# A minibinder against a Knr4/Smi1-like protein

The target was the Knr4/Smi1-like domain-containing protein of *Streptomyces tateyamensis*.

Target sequence: MISMMQPHEDAGENANWEAAERIWNSAFPSDYRWFMEIYGLGAIENCLAILAPDGVVSSDAPDSGMLEETENARGVFYGDGATGGPIEAAEQIICWGVDSGSDLLCWLSDSGDPDRWPVLVWDRASGNWTVYECGMVEFLCKVFAGEFDECPLSVADIWQCERPRFVHWRLERSRRQDGLDPVTGEPEEWANP

Starting binder: MSKAKRLMHFAIRRSPYRELRNSKYYDEFEELFEKFVESENDEEAIEYFRKIYNLWLRYLEER

Computed backbone of the complex, before any changes:
């Protein structure tokens, strides 16, 4: 991942995983924990937000809404009556990301080893749930490289993106406060009259 | 919806929405966000996007 998407200076979280595990009553995958330490709470190309549990971020961090988005994803599952699909119970769904197409990027969890949880995506355009037999970091690398048969997301904003740019929430906030594009740091076309 | 408006919508739904919903600014935010959603072109969308972000910046200065 680092060779594709370099973390900028001051990226990463000083994570308290014990607090996060108590709130969620679960451990988290080791690749997600690695991602939070190296990159942290933020967004890729201003197109895909990576969510963080409480306890992982500082108290001044924005509410990423990981619990709310997980509840939204579980609500979609209940409303769809996803009969014959990969999901056996709503409690298996844990949302770790949302994108600019309003897709929900999740894990299909169980009581086993979190490092074996596959990625589970709700594609808003199709209304379908799809399981991808890889972890979160591998999933993102495959999206950047175009290494799926087709784009797994309803919009292609980060599909086949050769040099994706991650922006930590502190840098995004600072750039937006200064009227700068959160990804490029250039004067934001939409922020200047 | 244009790509530009879709990305503005995505940005609004992250920090401004999640931080303002329990603040004294929530009613003003909802009114601005409704006008943003209803905008018919990028110039209108940008106008309401700026107002929403200025509201969010005021909230950040006060907390």
């Amino acid at each position: 991942m680092i060779s594709m998407m370099q973390p900028h200076e001051d990226a990463g979280e000083n994570a308290n995983w014990e607090a996060a595990e108590r709130i969620w009553n679960s451990a988290f995958p080791s690749d997600y924990r690695w991602f939070m330490e190296i990159y942290g709470l933020g967004a890729i190309e201003n197109c895909l937000a990576i969510l963080a549990p409480d306890g992982v971020v500082s108290s001044d961090a924005p509410d990423s809404g990981m619990l709310e988005e997980t509840e939204n994803a579980r609500g979609v599952f209940y409303g769809d009556g996803a009969t014959g699909g990969p999901i056996e119970a709503a409690e298996q769904i844990i949302c770790w990301g949302v994108d600019s197409g309003s897709d929900l990027l999740c894990w299909l969890s169980d009581s086993g080893d979190p490092d074996r949880w596959p990625v589970l995506v709700w594609d808003r355009a199709s209304g379908n749930w799809t399981v991808y037999e890889c972890g979160m970091v591998e999933f993102l690398c495959k999206v950047f490289a175009g290494e799926f048969d087709e784009c797994p997301l309803s919009v292609a904003d980060i599909w086949q993106c050769e040099r994706p740019r991650f922006v930590h929430w502190r840098l995004e906030r600072s750039r937006r406060q200064d009227g700068l594009d959160p990804v490029t740091g250039e004067p934001e076309e939409w922020a200047n009259p | 919806m244009s790509k530009a408006k879709r990305l503005m919508h995505f940005a609004i739904r992250r920090s401004p929405y999640r931080e303002l919903r329990n603040s004294k600014y929530y009613d003003e935010f909802e009114e601005l966000f409704e006008k943003f959603v209803e905008s018919e072109n990028d110039e209108e969308a940008i106008e309401y996007f700026r107002k929403i972000y200025n509201l969010w910046l005021r909230y950040l200065e006060e907390r």

All structures and outcomes here were predicted by a model, and binding was never measured.

## The first helix and the residues that follow it

The first candidate carried R6H/E19K. In the binder's first helix, Arg6 had hydrogen-bonded to target Ser100, rested against Val155 and formed a salt bridge with Asp157. In the second, Glu19 had paired with target Arg173. The candidate was predicted to bind much more weakly than the start. His6 only grazed the target, and Lys19 put a positive charge beside Arg173, so either broken charge pair could have been responsible.

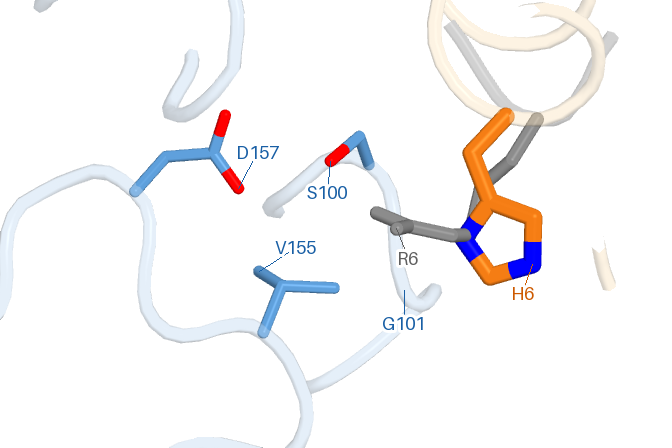
R6H near target Ser100, Val155 and Asp157, with the old side chain gray, the new one orange and target residues blue. Throughout, dashed lines are the polar contacts of just the one model drawn; some don't hold up in repeat predictions, and the text doesn't count them.

Next came R13H/S15E/F33Y. Binder Arg13 had hydrogen-bonded to target Ser102, loop residue Ser15 had brushed target Pro62, and Phe33 had made no lasting contact. By the model, this candidate was more likely to bind, and it became the incumbent. His13 lost the hydrogen bond and Tyr33 stayed off the interface, but Glu15 lay against target Pro62 and formed a salt bridge with Arg173. The longer, acidic side chain plausibly helped, although it was not tested alone.

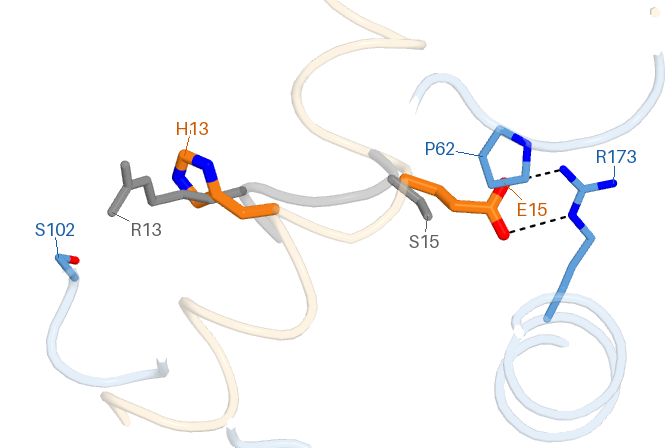
S15E and R13H with target Pro62, Ser102 and Arg173.

R6T/L7F/R14K replaced binder Arg6, the partner of target Asp157; Leu7, which had skimmed target Asn46, Cys47 and Ser100; and loop residue Arg14, which had touched target Ala49 and paired with Glu172. The combination was predicted to be severely damaging. The model could not place the binder reliably, leaving no contacts to read, though threonine was presumably unable to supply the reach and charge of Arg6.

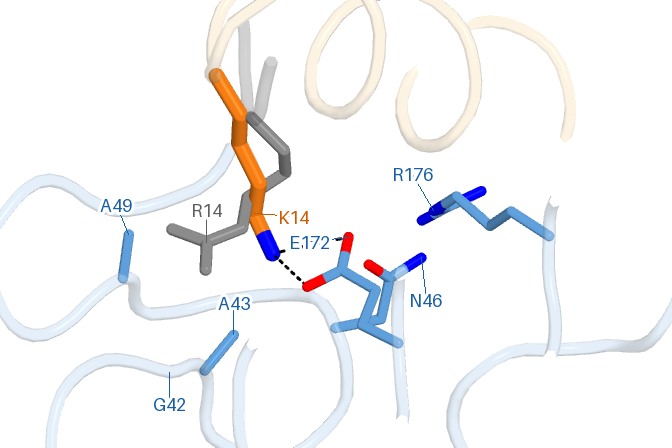
R14K near target Ala49, Glu172 and Arg176.

F10V/R14H/I46M changed Arg14 again, along with binder Ile46, which had leaned on target Trp190, and Phe10, whose ring had covered target Ala43, Asn46 through Ala49, Asp99 and Ser100. Predicted binding was far weaker. The binder shifted: Val10 reached only target Ala43, Asn46 and Glu172, His14 hydrogen-bonded to the target backbone at Gly42 and Ile50, and Met46 stayed on Trp190. Valine was probably too small to replace the ring, though its share of the loss was not isolated.

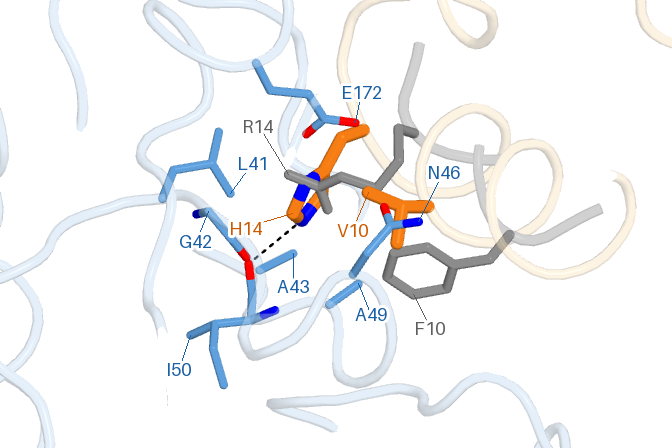
F10V and R14H with target Gly42, Ala43, Asn46, Ile50 and Glu172.

## The loop and the second and fourth helices

R18K/R50V exchanged two binder arginines. Arg18 had formed salt bridges with target Glu68 and Glu69 and hydrogen bonds to the backbone of Asp63 and Ser64. Arg50, in the fourth helix, had lain against target Trp190 and bonded to its backbone. The model judged binding much less likely and found no dependable arrangement for the complex. Lysine may have lacked arginine's spread of hydrogen-bond donors, and valine's side chain offered none.

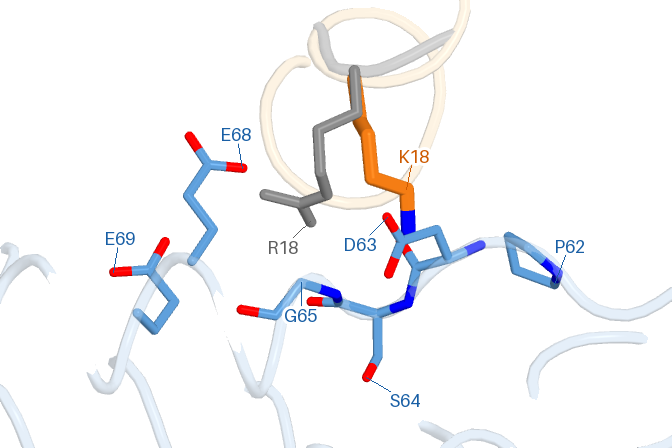
R18K, laid onto the incumbent's pose, near target Asp63, Ser64, Glu68 and Glu69.

In L7N/R14V, the binder exchanged Leu7, in light contact around target Asn46, and Arg14, the partner of target Glu172. This candidate was predicted to bind more weakly. Asn7 and Val14 hardly reached those residues, and binder Arg6 lost its hydrogen bond to target Ser100. Valine may have given up the salt bridge without supplying enough packing in return.

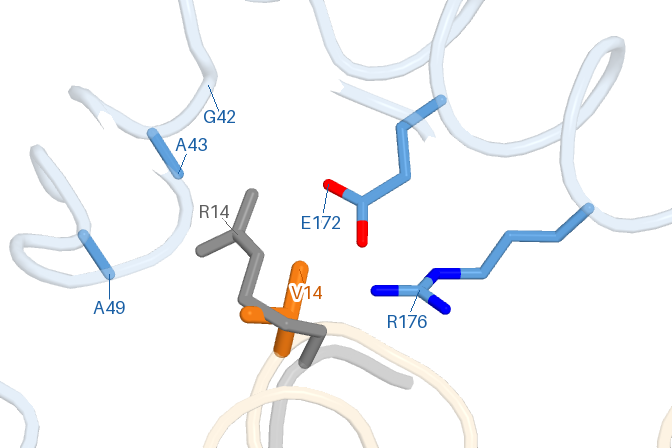
R14V near target Ala49, Glu172 and Arg176.

E15F/Y53L altered binder Glu15, which had engaged target Pro62 and Arg173, and Tyr53, which had rested on target Arg176. Binding became far less likely, by the model, and the binder's placement was uncertain. An acid and an aromatic ring are both good partners for arginine, so removing them from these sites was a possible cause.

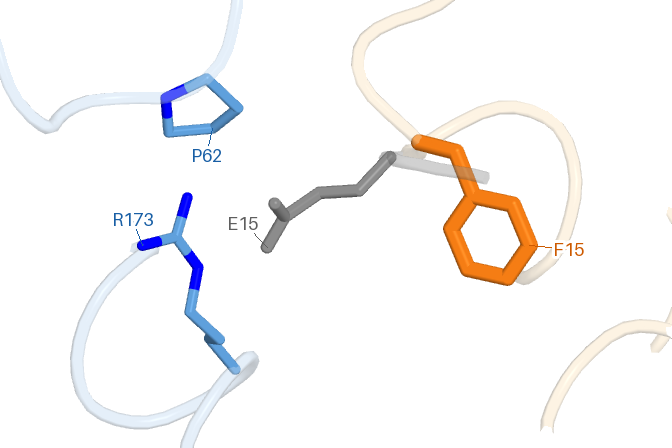
E15F, laid onto the incumbent's pose, beside target Pro62 and Arg173.

The next candidate, R14V/R50P/L60K, replaced binder residues that had contacted target Glu172, Trp190 and Gln177, respectively. These mutations were predicted to be highly damaging. No trustworthy complex emerged. Proline, which lacks a backbone amide hydrogen, may have disturbed the fourth helix and added to any cost of Val14.

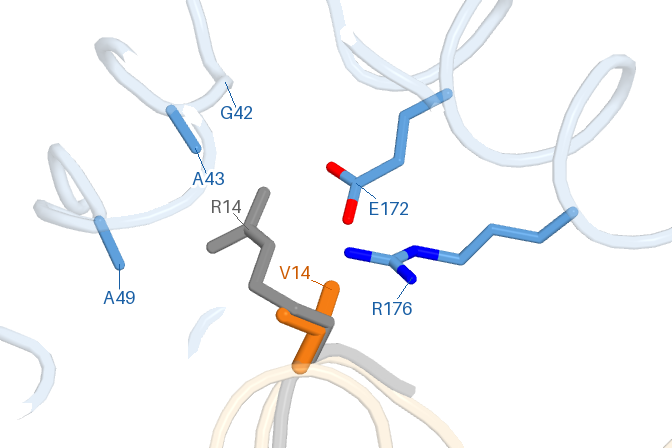
R14V with target Gly42, Ala43, Ala49, Glu172 and Arg176.

L7I/R14G/R18Y changed the binder's lightly engaged Leu7 and removed two arginines: Arg14, facing target Glu172, and Arg18, facing Glu68 and Glu69. The model predicted weaker binding. Ile7 brushed target Asn46 and Gly14 made no stable contact. Tyr18 still lay along target Asp63 through Gly65 and hydrogen-bonded to Glu69, while binder Arg21 paired with Glu68. These contacts apparently fell short of replacing those of the arginines.

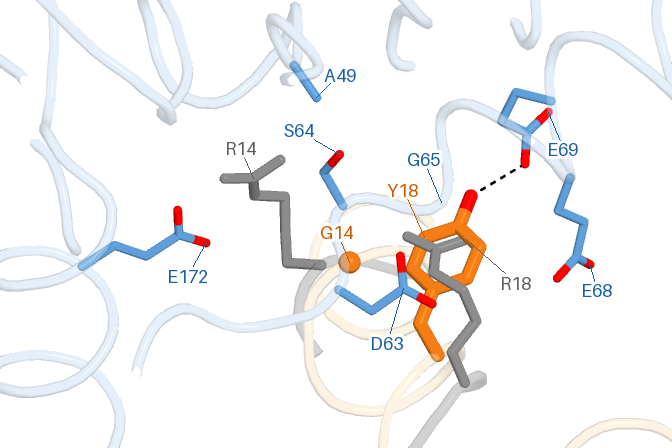
R18Y and R14G with target Ala49, Asp63, Glu68, Glu69 and Glu172.

R18H/I46P/L57F took binder Arg18 from the same acidic patch, Ile46 from target Trp190 and Leu57 from target Gln177. This set was predicted to be damaging. His18 hydrogen-bonded to target Glu68 but made no salt bridge, Pro46 scarcely met Trp190, and Phe57 touched target Arg176 and Gln177. The result fitted a preference for arginine at position 18, although the proline could also have contributed.

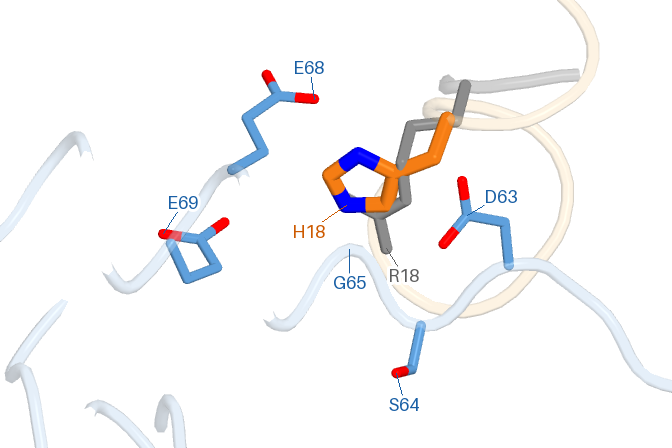
R18H near target Asp63, Gly65, Glu68 and Glu69.

## Around target Trp190 and Arg176

L7A/R50H shortened binder Leu7, at the edge of target Asn46, and replaced Arg50 on target Trp190. The pair was predicted to be tolerated, with no clear gain, so the incumbent stayed. Ala7 made only glancing contacts, while His50 kept both the packing and the backbone hydrogen bond with Trp190 and also reached target Pro193. Those interactions seemed to matter more here than a positive charge.

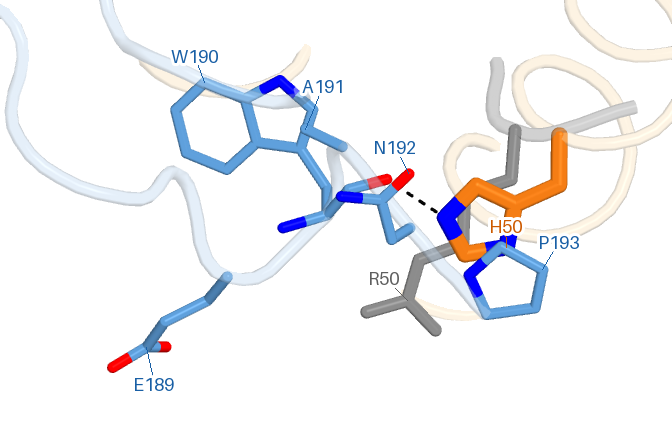
R50H beside target Trp190 and Pro193.

In R6F/F49L/R63Y, the outgoing binder residues were Arg6, paired with target Asp157; Phe49, against target Trp190; and Arg63, near the like charge of target Arg173. Much weaker binding was predicted, and the model settled on no convincing placement. Every candidate that replaced Arg6 had fared very poorly, suggesting that its salt bridge mattered, though other mutations always came with the change.

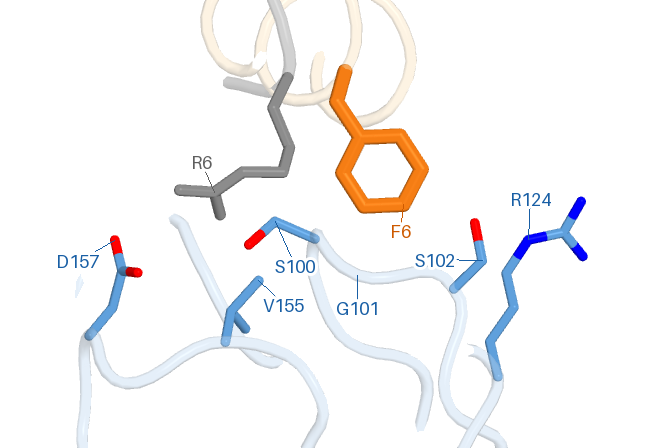
R6F near target Ser100, Val155 and Asp157.

E19D/Y53H changed binder Glu19, by then only skimming target Pro62 and Arg173, and Tyr53, which lay on target Arg176. The candidate was predicted to bind more tightly and became the incumbent. Asp19 did little more than brush Pro62, but His53 stayed against Arg176, hydrogen-bonded to its backbone and touched target Trp190. Binder Pro16 and Tyr17 also met Arg176, while Glu15 gained target Leu41 and lost its salt bridge to Arg173. A closer fit around Arg176 was a likely explanation, with neither mutation tested separately.

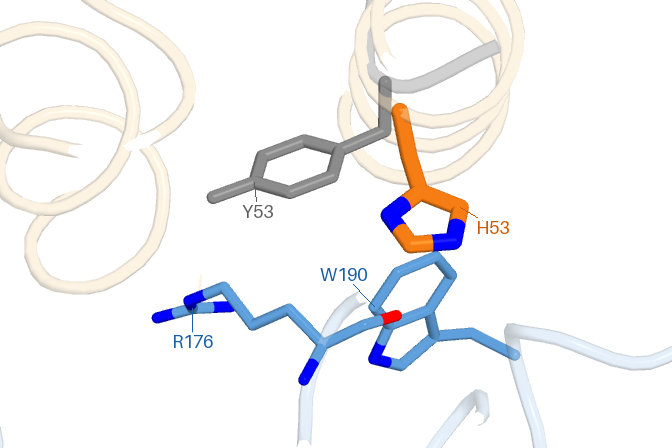
Y53H with target Arg176 and Trp190.

## The outer surface and the rim

Y26L/N41T involved binder Tyr26, in the third helix, and Asn41, in a loop, neither in lasting contact with the target. By the model, binding was about as likely as before, and the mutations were not kept. The new residues also stayed clear of the target, which probably explained the lack of effect.

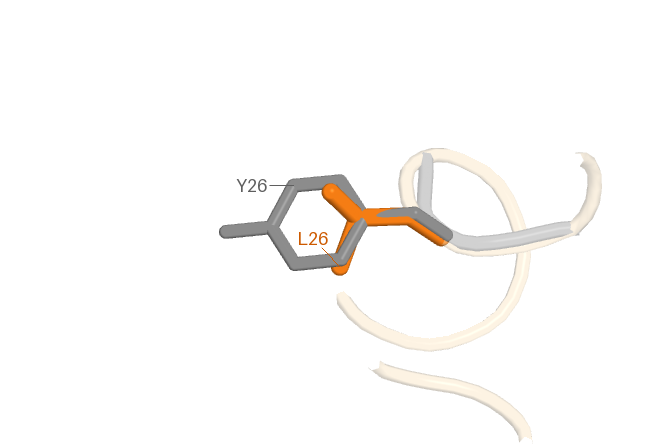
Y26L, with no target residue close enough to be drawn.

A4L/R14I/R21K replaced binder Ala4, which had no regular partner; Arg14, on target Ala49 and Glu172; and Arg21, paired with target Glu68. Predicted binding was essentially unchanged, and the incumbent remained. Both salt bridges disappeared, but Ile14 lay against Glu172, Leu4 reached target Glu189, and binder Glu15 paired again with target Arg173. Arg14 was therefore replaceable in this setting, perhaps because the new contacts compensated.

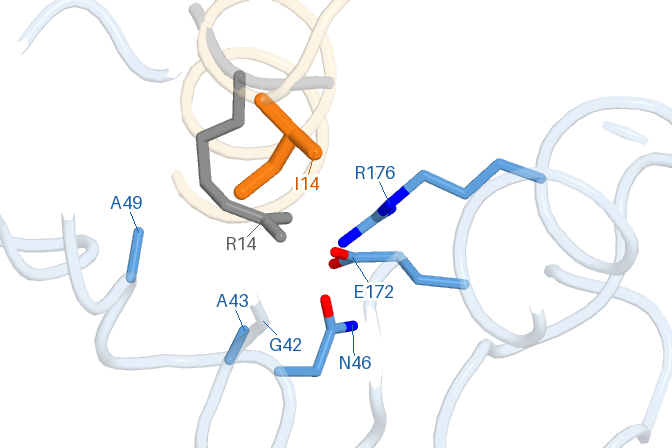
R14I near target Ala49, Glu172 and Arg176.

## The interface as a whole

The best design combined R13H/S15E/F33Y with E19D/Y53H. By the model, it was far more likely to bind than the start, and its interface was predicted with confidence.

Final binder: MSKAKRLMHFAIHREPYRDLRNSKYYDEFEELYEKFVESENDEEAIEYFRKIHNLWLRYLEER

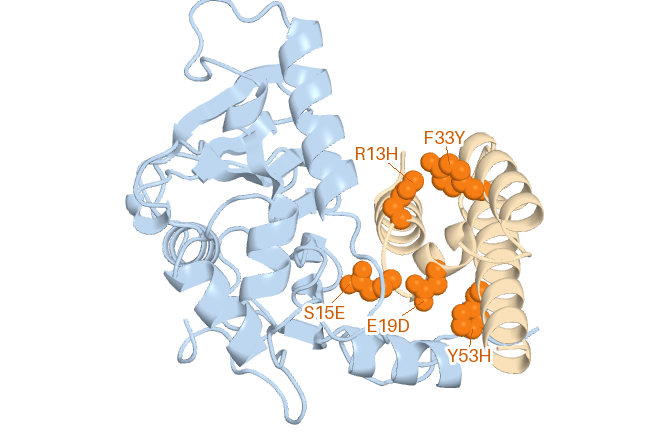
The final complex, with the target pale blue, the binder pale orange and side chains that differ from the start as orange spheres.

The predictions favored arginines at binder positions 6 and 18, facing target Asp157 and the acidic patch around Asp63 and Glu68, and a large aromatic side chain at position 10 across the target's strands. They also favored glutamate at position 15, near target Pro62 and Arg173, and side chains at 50 and 53 that could both pack and hydrogen-bond to the backbone at target Trp190 and Arg176: arginine or histidine at 50, and histidine at 53. Because mutations came in groups, these assignments remained inferences.

Binder positions 4, 7, 21, 26 and 41 each accepted a substitution. Position 14 accepted isoleucine in one combination, though its other replacements all appeared in candidates predicted to bind more weakly. The changes to avoid, by the model, were removing Arg6 or Arg18, shrinking Phe10, adding positive charge beside target Arg173, and putting proline into the fourth helix.